The target was an SDR family NAD(P)-dependent oxidoreductase from Hyphomicrobiales, possibly just one domain of it.

Target sequence: MTMAGRLNGKSSIVTGAATGIGEAIAHKFAREGAKVIVAGLPADPVEDVVHAIRARGGVAEPFLGDVADEVDAQACIALAIDAFGRLDILIN

Starting nanobody, numbered sequentially: QVQLQESGGGLVQAGGSLRLSCVASGRNSSIKAMVWFRQAPGKERKFVAAIIGDRTFYAESVKGRFTISRDNAKNTVHLQMNSLKPEDTAVYYCHSVDRGSGRHYWGKGTQVTVSS

The predicted pose of the binder on its target:
Amino acid sequence: MTMAGRLNGKSSIVTGAATGIGEAIAHKFAREGAKVIVAGLPADPVEDVVHAIRARGGVAEPFLGDVADEVDAQACIALAIDAFGRLDILIN
Amino acid sequence: QVQLQESGGGLVQAGGSLRLSCVASGRNSSIKAMVWFRQAPGKERKFVAAIIGDRTFYAESVKGRFTISRDNAKNTVHLQMNSLKPEDTAVYYCHSVDRGSGRHYWGKGTQVTVSS
Repeated sequence: MTMAGRLNGKSSIVTGAATGIGEAIAHKFAREGAKVIVAGLPADPVEDVVHAIRARGGVAEPFLGDVADEVDAQACIALAIDAFGRLDILIN
Repeated sequence: QVQLQESGGGLVQAGGSLRLSCVASGRNSSIKAMVWFRQAPGKERKFVAAIIGDRTFYAESVKGRFTISRDNAKNTVHLQMNSLKPEDTAVYYCHSVDRGSGRHYWGKGTQVTVSS
């Protein structure tokens, strides 16, 4: 029996993930077995969220940008594919 | 820090070819993911092509004409541009996101001008 959650093996991007509801979603996804790109602006505590997820055994990578911008969106997708091999879920 | 430098731009007649190069240098400069963007005069920067590991991706406007490839020995990504059209005229930028920090690296760009 696997201890993995409902999202085991899924690759995700969570925007606004450094604070508030986005942060809660990022933690929930990681607890459910997803690999998480924690996307937020440079001024947001993106690194803190990534470190907290990793401290609990989760898999996360930071992205510093605004995914509403097309260039940043393409860059973030490329990072997810580079880091996790795929992209399954994007949460705005 | 990673530094990116494009080369290979220039003036070419429509129907001609150019080969762009993007060289990555600096600490931890072995880049597995590289994206080419281009910016035409007065327009926003647009996606052209990406190479991520062994996989390649292309904008619809360049499929069949452009080919992206990697030379790991030289830490270089190439963009072979064939059957060039005047609408391909732009500054071409290579770009990467640093894993671990999430920071962006951009080259300074190389000008491609396609005359009719």

All structures and outcomes here were computed, and none has been tested in the lab.

The first candidate, R99N in the binder's CDR3, was predicted to be very harmful compared with the starting design, the initial reference. R99 had rested against D82 and A83 on a target helix, and with asparagine there the nanobody could not be placed reliably. Arginine's long reach and positive charge suit an acidic neighbour like D82, and asparagine offers neither.

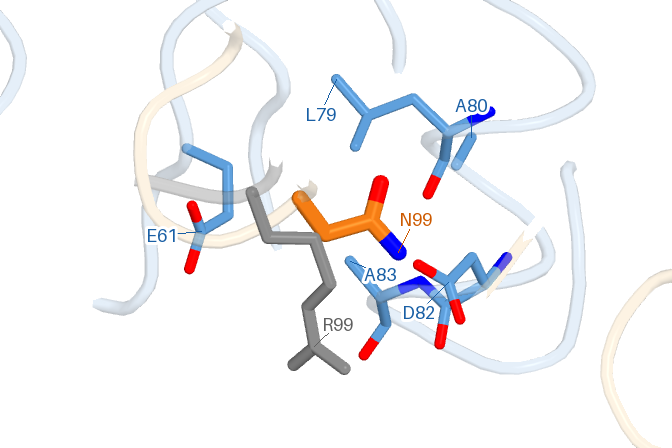
R99N overlaid on the reference pose near target E61, L79, D82 and A83, with the old side chain gray, the new one orange and target residues blue. Here and below, any dashes link polar atoms that lie close in one sampled model; the text goes by what most predictions agree on, which may be fewer bonds.

H104Y, also in CDR3, had a strongly negative predicted effect. The histidine had lain against target F63 and hydrogen bonded to the backbone of L64, both on a strand. The tyrosine candidate had no dependable binding mode, perhaps because the longer ring could not fit while keeping that bond.

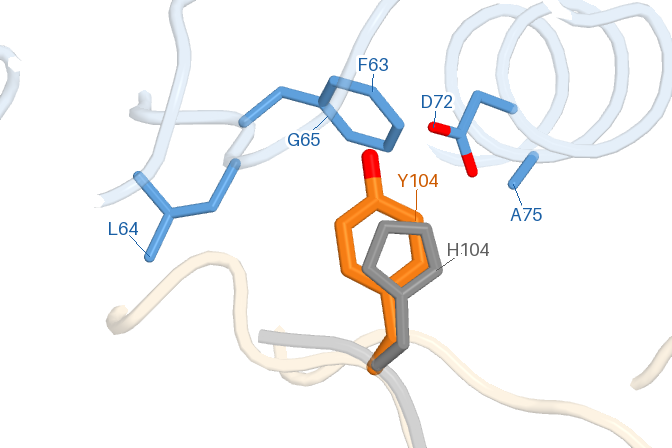
H104Y overlaid on the reference pose beside target F63, L64, D72 and A75.

S101N was predicted to be harmless, though no improvement. This CDR3 serine only grazed target P62 and L64, and asparagine did likewise while also brushing E47. Elsewhere, binder R99 picked up contact with target L79, and binder G100 lost its backbone hydrogen bond to target E61. Position 101 seemed peripheral enough to take either small polar residue, and the reference stayed unchanged.

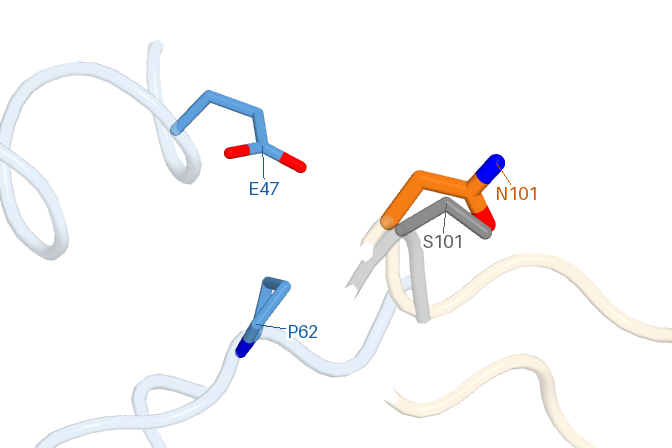
S101N next to target E47 and P62.

Together, I52N in CDR2 and R99P in CDR3 were predicted to be harmful. Binder I52 had covered A78, I81 and D82 on the target helix, and the candidate's placement became uncertain. Asparagine is a poor partner for that partly hydrophobic patch, while proline removes arginine's charge and constrains the loop. Either or both could have been responsible.

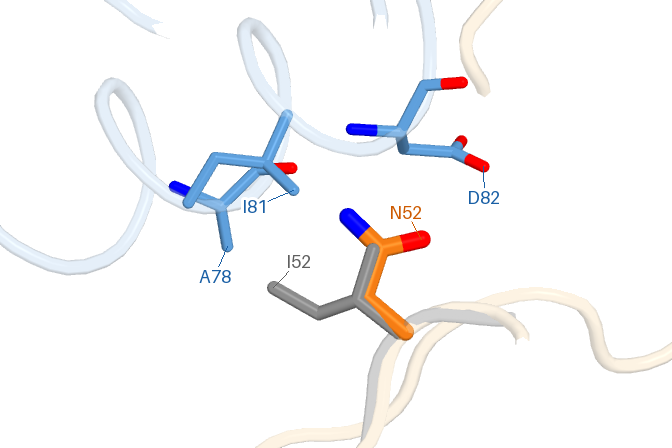
I52N overlaid on the reference pose, facing target A78, I81 and D82.

For G100F, the predicted effect was strongly negative. This CDR3 glycine had hydrogen bonded through its backbone to target E61, and with phenylalanine no convincing complex emerged. Glycine can approach closely and adopt backbone angles that other residues find costly, so the substitution may have crowded or reshaped the loop.

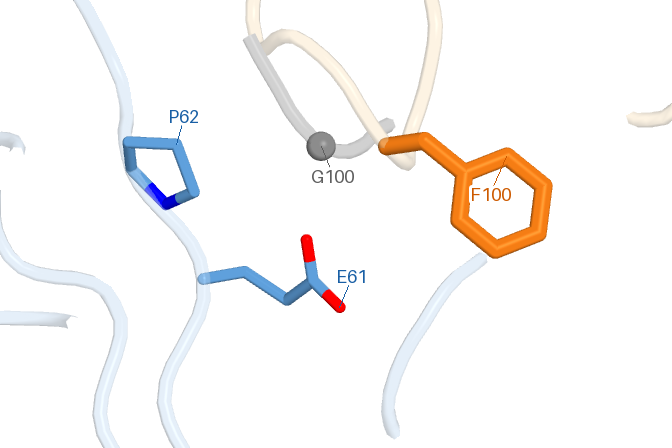
G100F overlaid on the reference pose near target E61 and P62.

G102D was predicted to do severe harm. Binder G102, in CDR3, had formed a backbone-to-backbone hydrogen bond with target L64, and the aspartate candidate lacked a trustworthy pose. Such pairing brings the main chains close together, probably leaving little room for a side chain, especially a charged one that needs water around it.

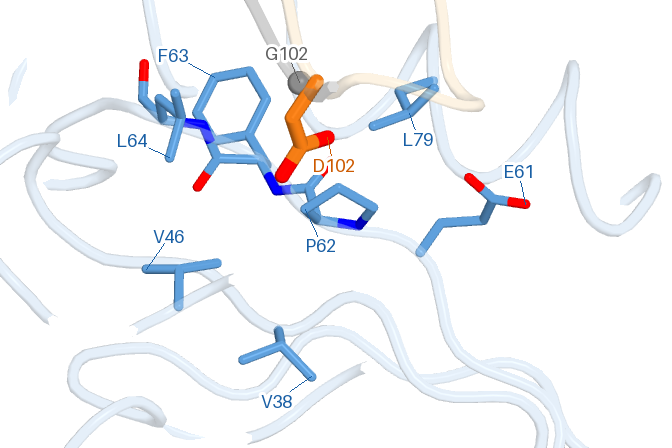
G102D overlaid on the reference pose among target V38, V46, E61, P62, F63, L64 and L79.

Combining G100I with G102Y was predicted to be very harmful. Both glycines had bonded to the target strand, at E61 and L64 respectively, and with bulky replacements the nanobody found no clear position. The two effects could not be separated, but the result fitted a need for minimal bulk along this stretch.

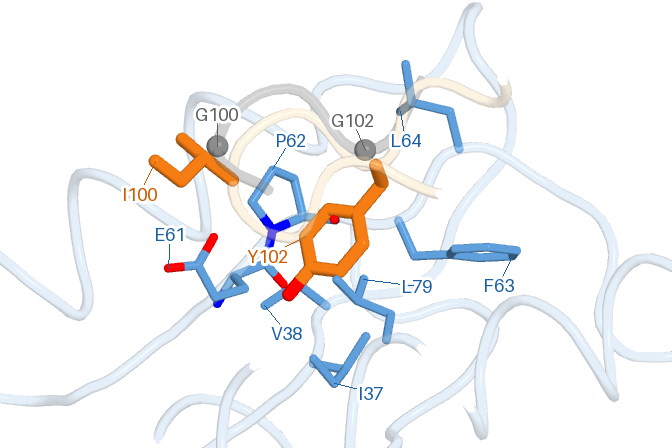
G100I and G102Y overlaid on the reference pose around target E61, P62, F63 and L64.

K32P in CDR1 with R55Q in CDR2 had a neutral predicted effect. Binder position 32 only skimmed target D82, as either lysine or proline. R55 had hydrogen bonded to the backbone of G85 in a target loop, whereas the shorter glutamine merely brushed I81 and G85. Meanwhile, binder R99 gained a hydrogen bond to the D82 backbone, and G100 lost its bond to target E61. Gains and losses may have cancelled, and neither substitution was kept.

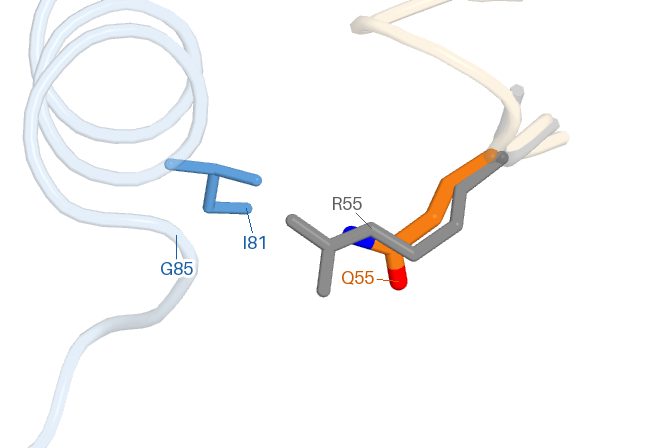
R55Q beside target I81 and G85.

The predicted effect of H104K was sharply negative. In place of histidine's contacts with target F63 and L64, there was no reliable arrangement of the two proteins. Lysine can donate hydrogen bonds, but its length and full charge may have been awkward so close to a phenyl ring and the target backbone.

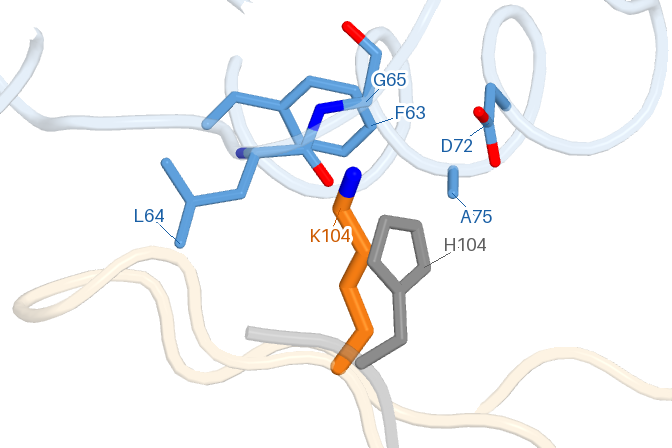
H104K overlaid on the reference pose near target F63, L64, D72 and A75.

H104Q was predicted to be helpful, and this candidate became the reference. Glutamine preserved both the packing against target F63 and the hydrogen bond to the L64 backbone, and added a hydrogen bond to D72 on the helix. Its neutral amide can donate and accept hydrogen bonds, and it apparently had the right reach to link strand and helix, which tyrosine and lysine had not managed. The gain came despite the loss of a salt bridge between binder framework residue K46 and target E70.

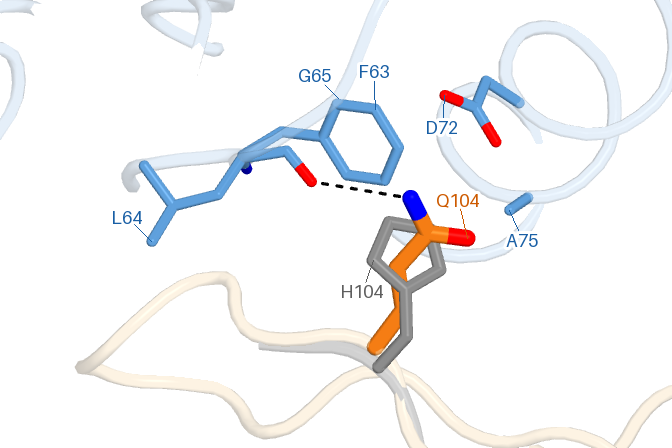
H104Q among target F63, L64, G65, D72 and A75.

A33P in CDR1 and D98L in CDR3, added to the Q104 reference, had a positive predicted effect, and both were carried forward. Alanine had leaned on target D82, and proline extended that contact to A78. Position 98 had no persistent target contact before or after, but neighbouring binder R99 now hydrogen bonded to the D82 backbone and packed against that residue. Proline may have filled space and stiffened CDR1, while leucine may have influenced the shape of CDR3. Neither was tried alone, so the credit belonged to the pair.

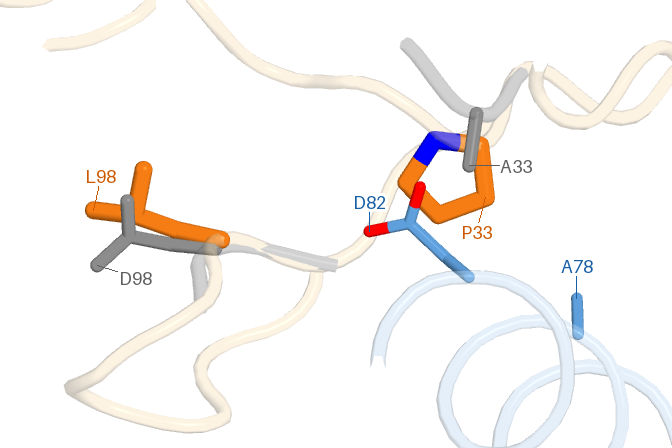
A33P and D98L, shown with target A78 and D82.

On this new reference, G102D was again predicted to be very harmful. The glycine's backbone pairing with target L64 gave way to an uncertain placement, as before. Improvements elsewhere had evidently not made aspartate any easier to accommodate.

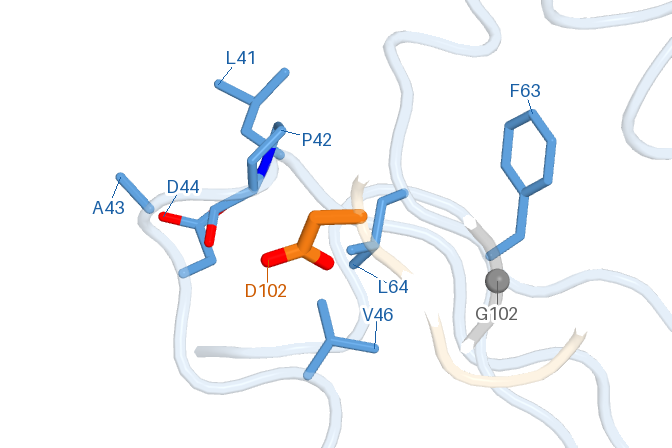
G102D overlaid on the reference pose near target L41, P42, D44, F63 and L64.

I52E had a large negative predicted effect. Glutamate still lay against target A78, I81 and D82, as isoleucine had, but it put a negative charge against hydrophobic side chains and beside another acid. Binder P33 and R99 gained contact with target L79, while R99 lost its packing and backbone hydrogen bond at D82. The same neighbours were touched, so mismatched chemistry was the likely problem.

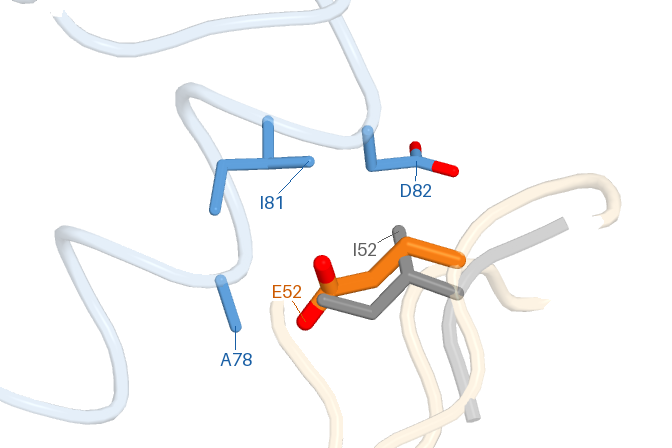
I52E against target A78, I81 and D82.

P33R in CDR1 paired with F57G in CDR2 was predicted to be highly harmful. Arginine kept proline's contacts with target A78 and D82 and added a salt bridge to D82, while glycine gave up phenylalanine's faint contact with I81. Binder K32 also formed a salt bridge with D82. However, binder R99 lost its packing and hydrogen bond there, instead pairing with target E61 and touching L79, and binder V97 lost contact with target A75. The new salt bridges did not compensate for what looked like disturbed CDR3 packing, though either substitution could have caused it.

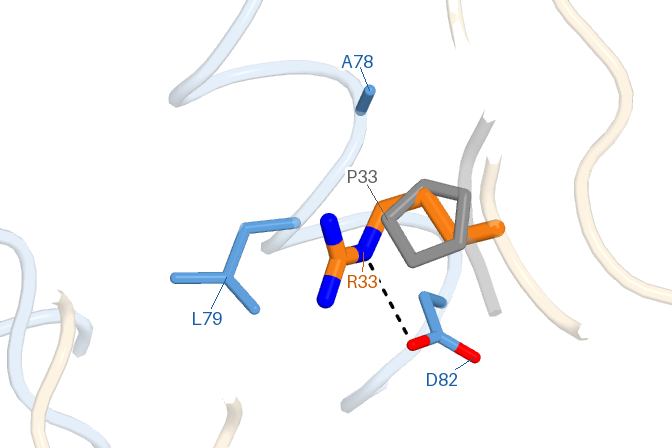
P33R near target A78, L79 and D82.

F57Y alone was predicted to be harmful. Both rings made only glancing contact with target I81, so the contacts did not explain the cost of the added hydroxyl.

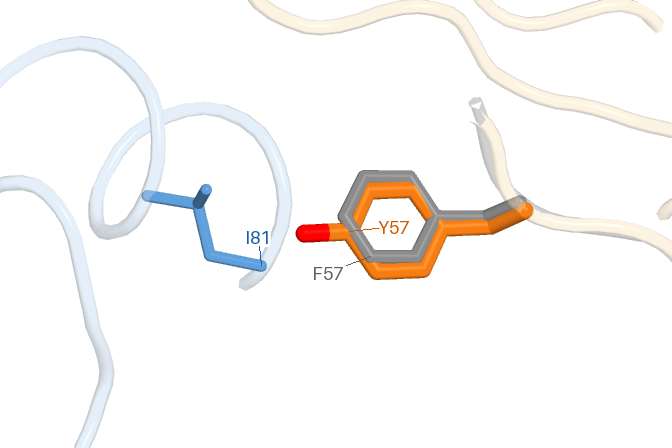
F57Y beside target I81.

With G100S, the predicted effect was heavily negative. Serine lost glycine's backbone hydrogen bond to target E61 and only brushed E47 and P62. Binder V97 also came away from target A75, and R99 lost its packing and hydrogen bond at D82. Earlier candidates had lost the E61 bond without harm, so the likelier cause was that even a small side chain altered the loop's shape.

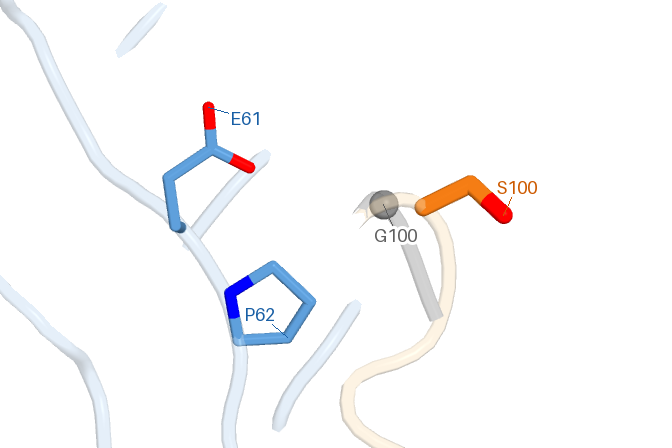
G100S next to target E61 and P62.

The best design overall carried A33P, D98L and H104Q. It was predicted to be far better than the starting nanobody, with moderate confidence in its modelled interface.

Final sequence: QVQLQESGGGLVQAGGSLRLSCVASGRNSSIKPMVWFRQAPGKERKFVAAIIGDRTFYAESVKGRFTISRDNAKNTVHLQMNSLKPEDTAVYYCHSVLRGSGRQYWGKGTQVTVSS

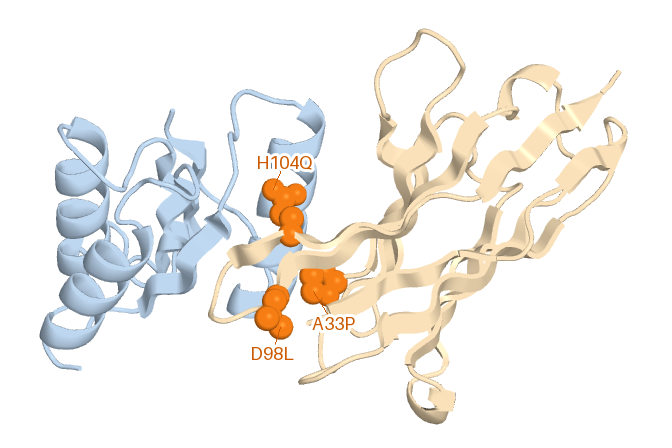
The whole final complex, with the target pale blue, the binder pale orange and the side chains that differ from the start as orange spheres.

Along the target's E61–L64 strand, the predictions favored glycine at binder positions 100 and 102, allowing close backbone contact. At 104 they favored a neutral, medium-sized polar side chain, with glutamine lying on target F63 and bonding to L64 and D72.

Along the helix, they favored hydrophobic isoleucine at binder position 52 against target A78 and I81, and long, positive arginine at 99, which formed a salt bridge with D82 in the final model. Compact proline at 33 was favored in combination with leucine at 98, and phenylalanine was preferred to tyrosine at 57. Binder F37, F47 and W106 covered target V71 and Q74, while H95 and V97 met A75, with V97 also reaching F63 and L79. Those positions were never varied, so their preferences remained untested.

The predictions argued against side chains at binder positions 100 and 102, tyrosine or lysine at 104, an acid at 52, shortening R99, and gaining salt bridges at the expense of existing packing.